# Substitutions in a nanobody against a carboxymuconolactone decarboxylase family protein

The target is a carboxymuconolactone decarboxylase family protein from Nonomuraea.

Target sequence: MTEMHFADLWSRDSLSFRDRRLLLLGLFVGQGGLDEEIAVQLDAALRAGELSVEEARELVAFLTHYAGWARGARLNAQLENLVDGLSQG

Starting nanobody, numbered sequentially along the chain: QVQLQESGGGLVQAGGSLRVSCAASGRLSSRYVVAWFRQAPGKEREFLAAMINPRLTNYGDSVRGRFTISRDYAKNSVDLQLDGLRPEDTAVYYCAAGVIVPSPDNPEDYDYWGQGTQVTVSS

This is the structural model for those sequences.
């Protein structure tokens, strides 16, 4: 996929950037084995201010109820790793 | 490396309350799943409670509604409040932590363990 394709899709306004991040995170956690893709979306959402840290922690709890404890624990580890990186700089 | 140490055990009357605490020597950051187990003589280790974060906890059926797991990130500690204690709650209480914990109630999924603290409930 090209940068033009991503930019065009993400420039539409029928769904917010935040809405799209939440959809992708739900999809990727639900599929499993997509740790790199999850990390990219979480990092982007946190850096852009689309999700607060507290909202992301709520997302972990929410998705765990649907995707199961194992995937929830993995998502939590990824999120908190990124949160630690934000406090460094 | 995280090293865990439990405290707060002791003798308590049936119906009483006790708080056991788990202090960590290394930083027990938010990425750790934390848990409490117990083991009575001659029995297998029993799951009591686990926490991914304060919004997501899991409790063993025998203690649901009586025990409460909590975590103080600033003090680097994990606590278990034990209410409505019964003689059958007599055991050594262990805290545990791990990063990837597929099953909250499987002791093998936790990487770090304390040495345990004895809780004795008299009738």
């Amino acid at each position: 996929m090209t940068e033009m394709h991503f930019a065009d899709l993400w420039s539409r306004d029928s769904l917010s950037f935040r809405d799209r991040r939440l959809l992708l995170l739900g999809l990727f956690v639900g599929q499993g084995g997509l740790d790199e893709e999850i990390a990219v979306q979480l990092d982007a959402a946190l850096r852009a201010g689309e999700l607060s840290v507290e909202e992301a922690r709520e997302l972990v709890a929410f998705l765990t109820h649907y995707a199961g404890w194992a995937r929830g624990a993995r998502l939590n580890a990824q999120l908190e790793n990124l949160v630690d990186g934000l406090s460094q700089g | 490396q995280v090293q865990l140490q439990e405290s707060g055990g002791g003798l308590v009357q049936a119906g009483g309350s006790l708080r056991v605490s788990c202090a960590a020597s290394g930083r027990l950051s938010s990425r750790y799943v934390v848990a409490w187990f117990r083991q009575a003589p001659g029995k297998e280790r029993e799951f009591l409670a686990a926490m991914i974060n304060p919004r997501l906890t899991n409790y063993g059926d025998s203690v649901r509604g009586r025990f409460t797991i909590s975590r103080d990130y600033a003090k680097n500690s994990v606590d278990l409040q034990l209410d409505g204690l019964r003689p059958e709650d007599t055991a050594v209480y262990y805290c545990a932590a791990g990063v990837i914990v597929p099953s909250p109630d499987n002791p093998e999924d936790y990487d770090y363990w304390g040495q345990g603290t004895q809780v004795t409930v008299s009738s």

Every structure and binding outcome described here is computed rather than measured.

## 1. What do substitutions across all three loops do?

The nanobody takes aspartate in place of Ser29, arginine in place of Ser30, threonine in place of Ile52 and valine in place of Ile100. It is predicted to bind worse, and no reliable pose emerges. Ser30 and Ile52 had the more substantial contacts, the first with the target's Asn76 and Glu80, the second with Trp69, Ala73 and Asn76. Either could explain the setback, and the starting design remains the incumbent, the best so far.

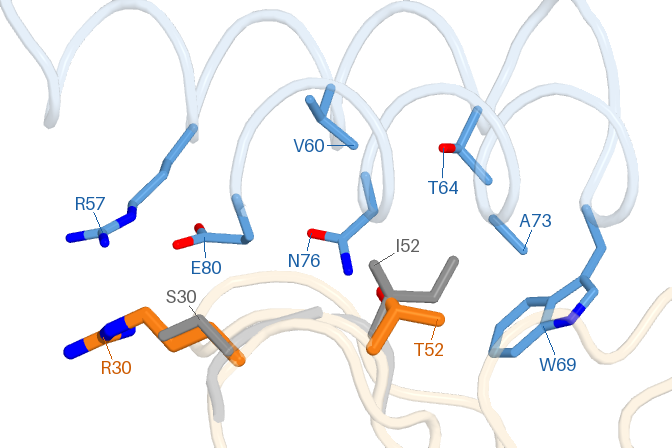
Arginine in place of Ser30 and threonine in place of Ile52 near target Trp69, Asn76 and Glu80, with old side chains gray, new ones orange and target residues blue. Each close-up shows one of several predicted models, with close polar atoms joined by dashes; the text follows the consensus of the predictions, so the two can differ.

## 2. What happens when Arg27 and Leu56 get smaller?

With asparagine in place of Arg27 and valine in place of Leu56, the modelled interface improves. Position 27, in CDR1, gives up its salt bridge to the target's Asp84. In CDR2, valine keeps leucine's contacts with target Ala61 and Thr64, while the nanobody's Ile52 gains Gly72. The shorter side chain may let the loop settle closer, though neither substitution is tested alone. Both carry forward.

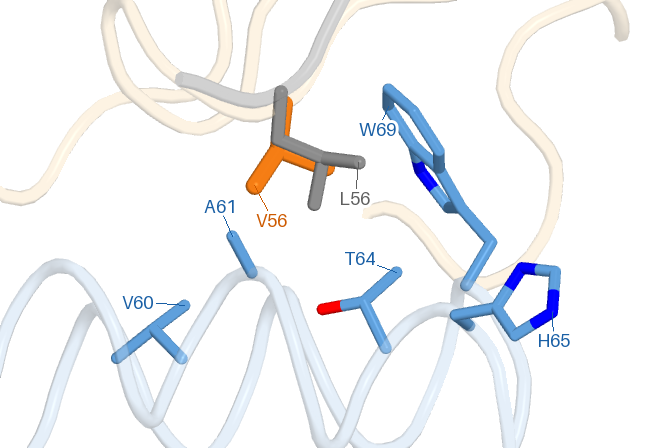
Valine in place of Leu56, with target Ala61, Thr64 and Trp69.

## 3. How do polar residues fare at 52 and 101?

Threonine in place of Ile52 and aspartate in place of Val101 are predicted to weaken binding sharply, leaving the nanobody's placement uncertain. Both original residues met the target's Trp69, Ile52 through packing and Val101, in CDR3, through a backbone hydrogen bond. Polar groups may be costly to bury around that ring, but this mutant cannot apportion the blame.

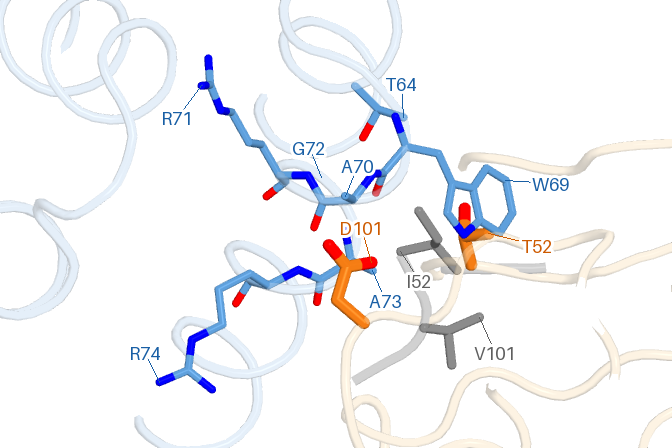
Threonine in place of Ile52 and aspartate in place of Val101, laid onto the earlier design's pose near target Trp69, Ala70 and Ala73.

## 4. Does it matter which positive residue sits at 31?

Lysine in place of Arg31 leaves predicted binding essentially unchanged. Arginine lay against the target's Ala77, Glu80 and Asn81, whereas lysine keeps only Ala77. Elsewhere, the nanobody's Ile100 picks up target Arg74. Either arginine's extra contacts are worth little or the new one compensates, and the incumbent keeps Arg31.

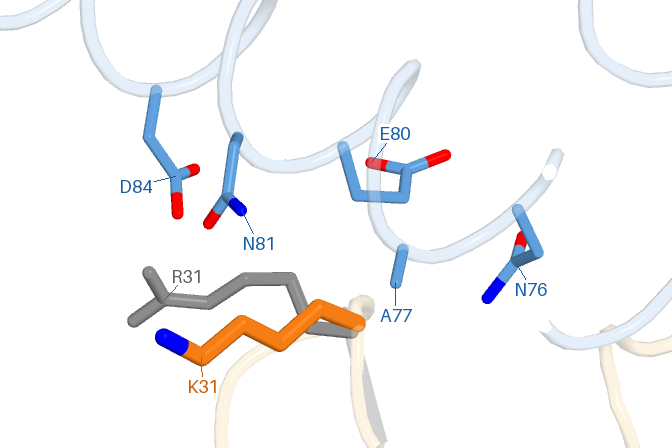
Lysine in place of Arg31, with target Ala77, Glu80 and Asn81.

## 5. Is leucine equivalent to isoleucine at 52?

The mutant with leucine in place of Ile52 scores below the incumbent in predicted binding. Leucine touches the same target residues, Trp69, Gly72, Ala73 and Asn76. The nanobody's Val33 and Val56 even gain Trp69, although Arg55 loses target Arg57. These contacts do not clearly explain the decline, but isoleucine branches nearer the backbone and its shape may fit more snugly.

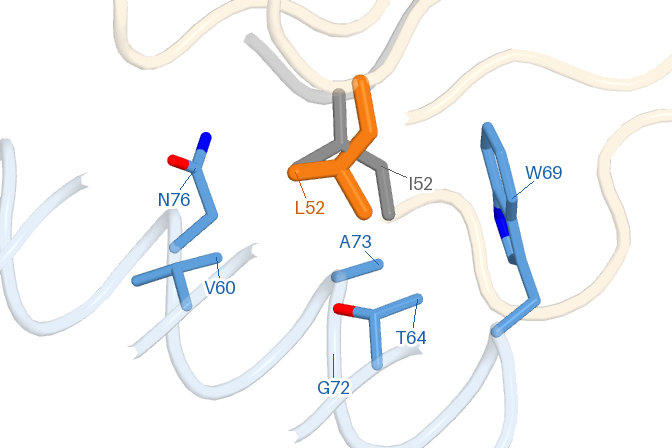
Leucine in place of Ile52, with target Trp69, Gly72, Ala73 and Asn76.

## 6. What does threonine at 52 do alone?

With only threonine in place of Ile52, the modelled interface deteriorates badly and no dependable pose remains. Threonine branches like isoleucine, but it is smaller and carries a hydroxyl. Together with the leucine result, this suggests that the patch around target Trp69, Gly72 and Ala73 needs both hydrophobic bulk and a particular shape. This substitution alone could account for the third mutant's decline.

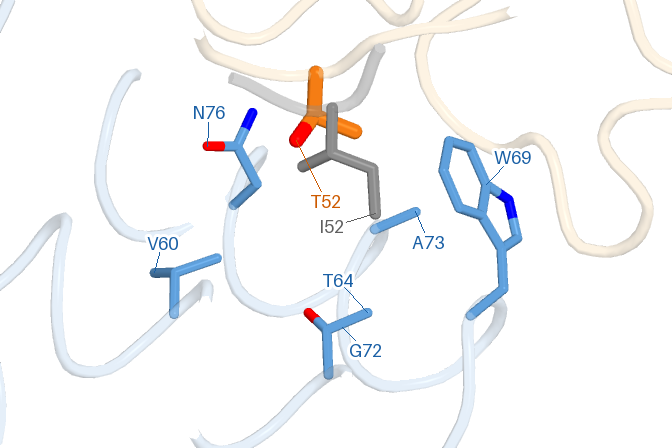
Threonine in place of Ile52, with target Trp69, Gly72, Ala73 and Asn76.

## 7. How does a hydrophobic residue fare at 58?

Isoleucine in place of the nanobody's Asn58 is predicted to weaken binding. Both side chains rest against the target's Trp69. The nanobody's Val33 gains that ring too, while Arg31 loses target Glu80. The cause is not evident from these contacts, though asparagine's flat, polar amide may suit the spot better than a branched hydrocarbon.

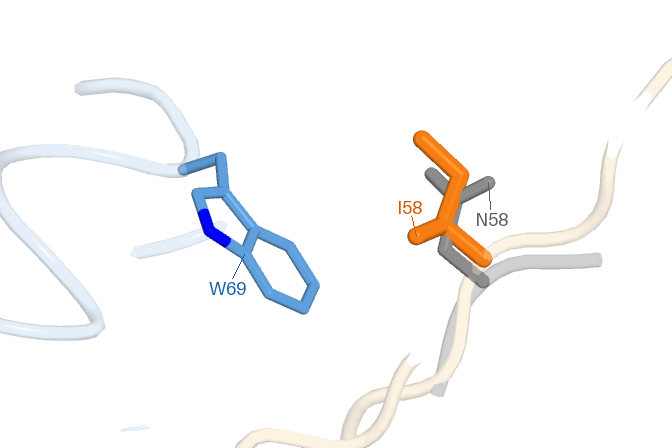
Isoleucine in place of Asn58, beside target Trp69.

## 8. What about lysine at 55 and proline at 103?

Predicted binding is reduced with lysine in place of Arg55 and proline in place of Ser103. Arginine formed salt bridges with the target's Glu54 and Glu58 and leaned on Arg57, but lysine holds only Glu58. In CDR3, proline loses serine's glancing contact with target Trp69 and restricts the backbone. Either substitution could be responsible, and neither is kept.

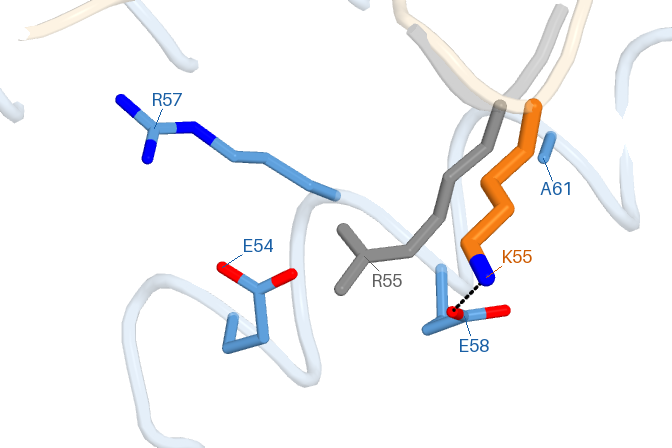
Lysine in place of Arg55, with target Glu54, Arg57 and Glu58.

## 9. What follows from adding rings and a leucine?

This mutant has leucine in place of Arg31, proline in place of Val33, tyrosine in place of Asn53 and phenylalanine in place of Pro102. It is predicted to bind far worse, with no trustworthy placement on the target. Asn53 had donated a hydrogen bond to the backbone of target Arg57, and tyrosine may be too long to replace it. Proline could also distort the strand at 33, beside target Trp69 and Ala73. The effects cannot be separated.

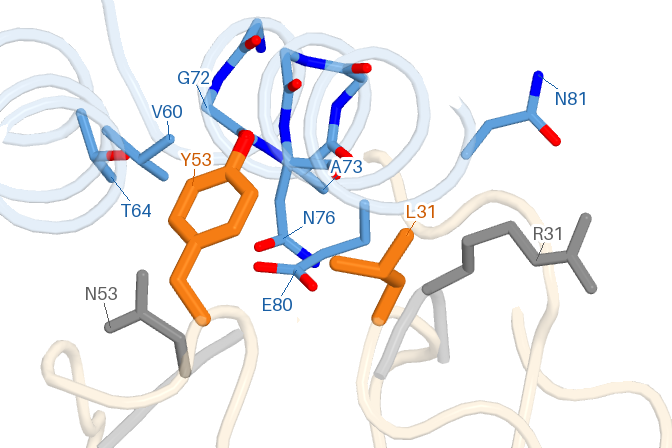
Leucine in place of Arg31 and tyrosine in place of Asn53, laid onto the earlier design's pose near target Val60, Asn76 and Glu80.

## 10. What does leucine do at 29?

Leucine in place of Ser29 is predicted to strengthen binding. Serine only grazed the target's Asp84, and leucine makes no consistent target contact. The changes appear elsewhere: the nanobody's Leu28 and Arg31 now lie against Asp84 and Val33 meets Trp69, although Val101 loses its hydrogen bond to Trp69. Leucine may act indirectly by reshaping CDR1. This mutant becomes the incumbent.

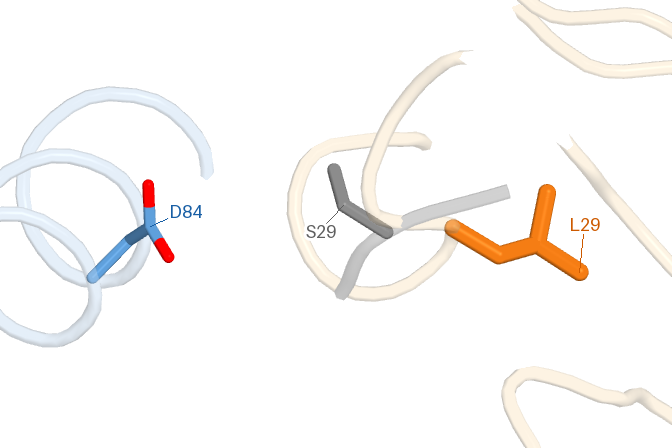
Leucine in place of Ser29, with target Asp84.

## 11. How do aromatic residues in CDR1 combine with valine at 53?

The substitutions are tyrosine in place of Ser30, tryptophan in place of Arg31, phenylalanine in place of Tyr32 and valine in place of Asn53. The modelled interface deteriorates severely, and the pose becomes unreliable. Ser30 had met the target's Asn76 and Glu80, while Arg31 had a hydrogen bond to Asn81 and a salt bridge to Asp84. Large rings may suit this polar stretch poorly. Valine also lacks Asn53's hydrogen-bonding amide, so no single cause stands out.

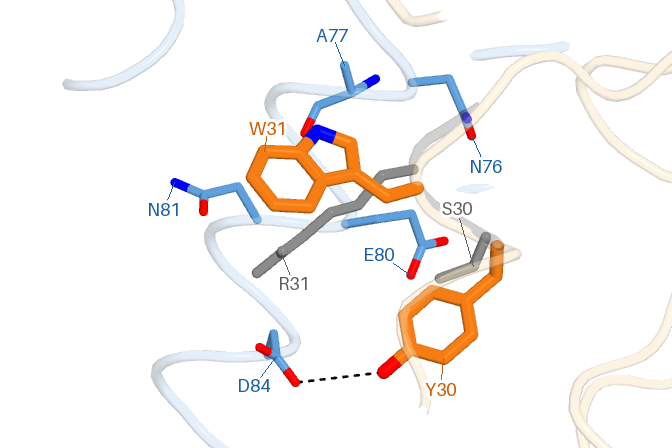
Tyrosine in place of Ser30 and tryptophan in place of Arg31, with target Asn76, Glu80, Asn81 and Asp84.

## 12. Does position 102 care about proline versus arginine?

With arginine in place of Pro102, predicted binding stays about the same. Both residues rest on the target's Ala70. The nanobody's Val101 gains a backbone-to-backbone hydrogen bond with Ala70, while Arg31 stops packing against target Asp84. The gain and loss may offset each other, and the incumbent stands.

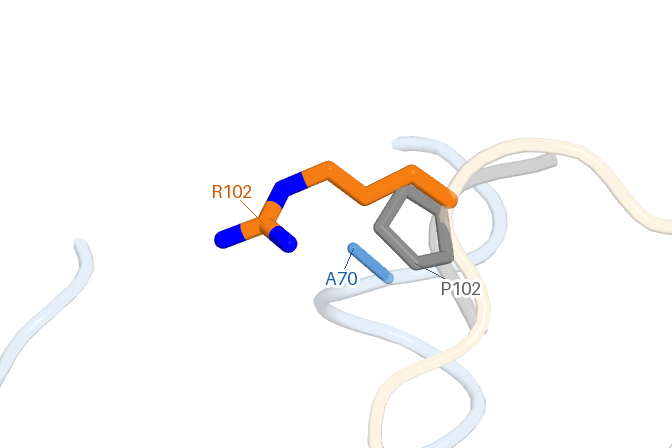
Arginine in place of Pro102, beside target Ala70.

## 13. What happens when arginines are added and removed together?

This mutant carries arginine in place of Asn27, isoleucine in place of Leu28, glycine in place of Arg55 and arginine in place of Pro102. It scores above the incumbent in predicted binding, and all four substitutions carry forward.

Arg27 has no lasting target contact, while Ile28 and Arg102 keep their predecessors' contacts with target Asp84 and Ala70. Gly55 merely skims Ala61 and His65, giving up the salt bridges to Glu54 and Glu58, so those are dispensable here. The nanobody's Ser30 gains a hydrogen bond to Glu80 and Val101 a backbone bond to Ala70, though Arg31 and Ile52 shed some packing. Glycine may ease the CDR2 turn, but no one substitution can take the credit, and Arg102 alone made little difference.

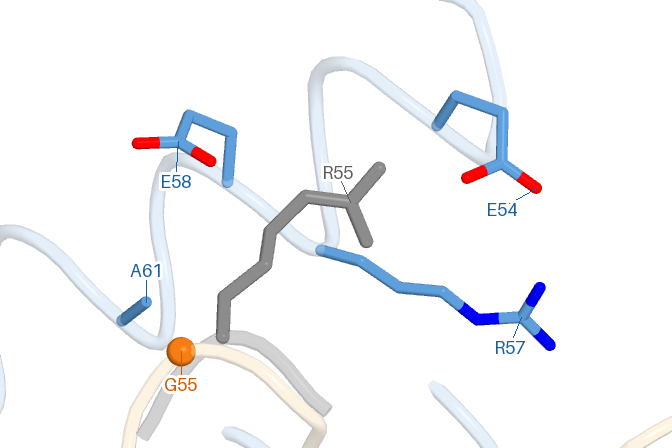
Glycine in place of Arg55, with target Glu54, Arg57, Glu58 and Ala61.

## 14. How does glycine at 30 pair with threonine at 52?

Glycine in place of Ser30 with threonine in place of Ile52 greatly reduces predicted binding, and no convincing pose is found. Glycine removes the hydroxyl that reached the target's Glu80. Threonine alone was already enough to disrupt an earlier incumbent, probably by weakening the packing around target Trp69, so this mutant says little about position 30.

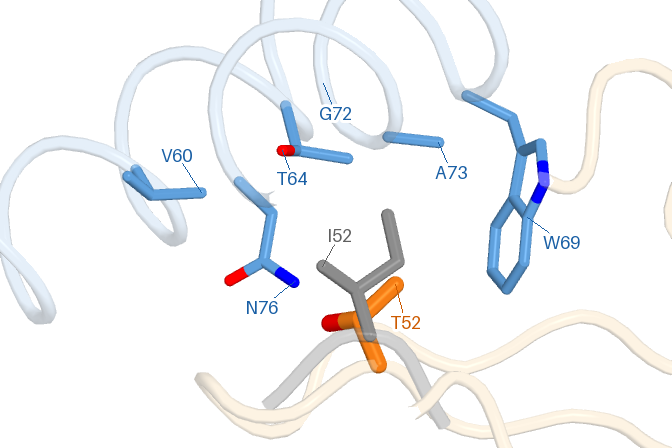
Threonine in place of Ile52, with target Trp69, Gly72, Ala73 and Asn76.

## 15. How does glycine at 30 pair with tyrosine at 99?

The modelled interface deteriorates with glycine in place of Ser30 and tyrosine in place of Val99. Glycine preserves the backbone hydrogen bond to the target's Asn76 but loses both the bond and the packing with Glu80. Tyrosine settles against target Ala77, which valine only brushed. Losing Glu80 is a plausible cause, though the larger ring may contribute.

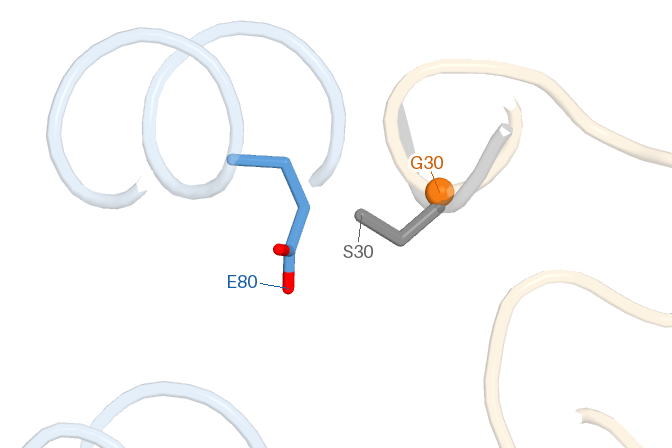
Glycine in place of Ser30, beside target Glu80.

## 16. What do tyrosines at 28 and 100 do alongside changes at 32 and 53?

Here the nanobody has tyrosine in place of Ile28, lysine in place of Tyr32, threonine in place of Asn53 and tyrosine in place of Ile100. It is predicted to bind worse. Tyr28 adds a hydrogen bond to the target's Gln88, Tyr100 rests on Arg74, and position 32 still only grazes Asn76. Thr53, however, trades the bond to the Arg57 backbone for contact with Val60 and Ala61. The Ser30 bond to Glu80 and the Val101 bond to Ala70 also vanish, and these losses may outweigh the additions.

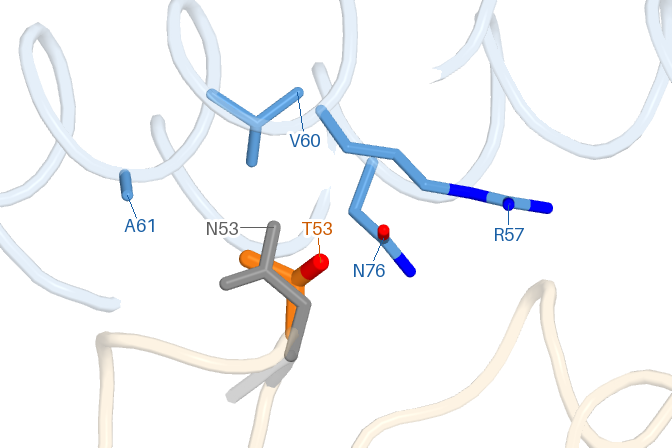
Threonine in place of Asn53, with target Arg57, Val60 and Ala61.

## 17. What about glutamate at 30 and isoleucine at 101?

Glutamate in place of Ser30 and isoleucine in place of Val101 are predicted to weaken binding. Glutamate keeps the backbone bond to the target's Asn76 and still touches Glu80, but it loses serine's hydrogen bond there and may bring charge repulsion. Ile101 retains the backbone bond to target Ala70. The nanobody's Arg27 regains its salt bridge to Asp84, while Ile28 loses Asp84 and Arg102 loses Ala70. Glutamate is the likelier cause, though it is not tested alone.

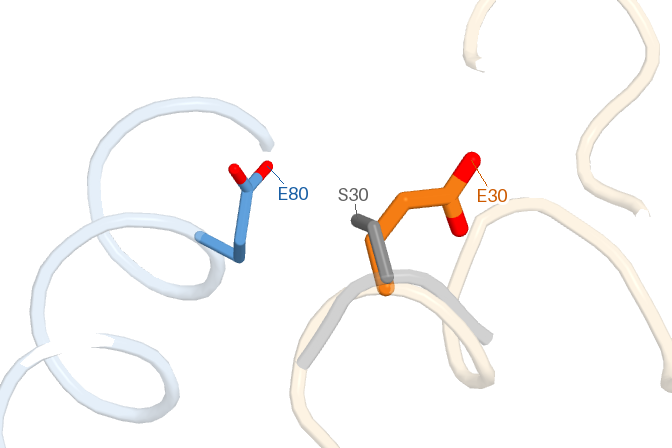
Glutamate in place of Ser30, beside target Glu80.

## 18. What does proline do at 56?

With proline in place of Val56, the mutant is predicted to bind much worse and has no well-defined pose. Valine sat against the target's Ala61, Thr64 and Trp69. Proline is also small and nonpolar, but it lacks a backbone NH and constrains the chain, so it probably disturbs the shape of CDR2.

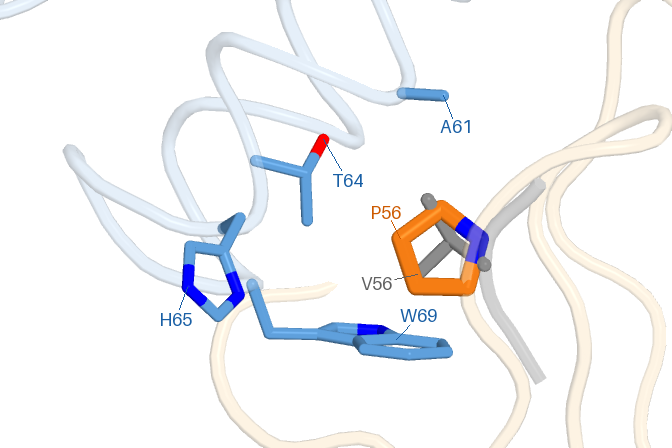
Proline in place of Val56, with target Ala61, Thr64 and Trp69.

## What does this target want from a binder?

The best design is the thirteenth mutant: QVQLQESGGGLVQAGGSLRVSCAASGRILSRYVVAWFRQAPGKEREFLAAMINPGVTNYGDSVRGRFTISRDYAKNSVDLQLDGLRPEDTAVYYCAAGVIVRSPDNPEDYDYWGQGTQVTVSS

It differs from the start at Ile28, Leu29, Gly55, Val56 and Arg102. It is predicted to bind far better, although its modelled interface is only moderately confident.

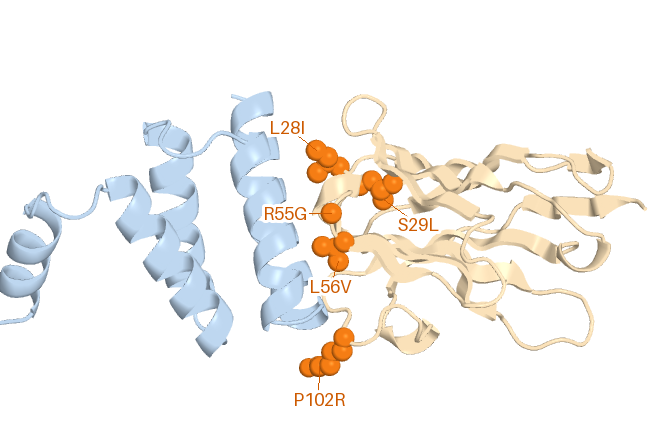
The whole final complex, with the target pale blue, the nanobody pale orange and side chains that differ from the start as orange spheres.

The predictions favor close packing around the target's Trp69, supplied by the nanobody's Val33, Ala50, Ile52, Val56, Asn58 and Pro104. Position 52 has the clearest preference, for isoleucine over both leucine and threonine. Position 56 suits a compact hydrophobic residue such as valine, and 58 does better with asparagine than isoleucine.

Around that center, the models favor small hydrogen-bonding groups: Ser30 facing target Asn76 and Glu80, Asn53 facing the Arg57 backbone, and the Val101 backbone facing Ala70. The evidence for 30 and 53 comes only from combined substitutions. Leucine at 29 appears to help indirectly, position 31 accepts arginine or lysine, and 102 accepts proline or arginine. Salt bridges from 27 and 55 are not needed.

The predictions argue most firmly against threonine at 52 and proline at 56. More tentatively, they disfavor bulky or acidic residues at 30 and any replacement for Asn53 that gives up its hydrogen bond.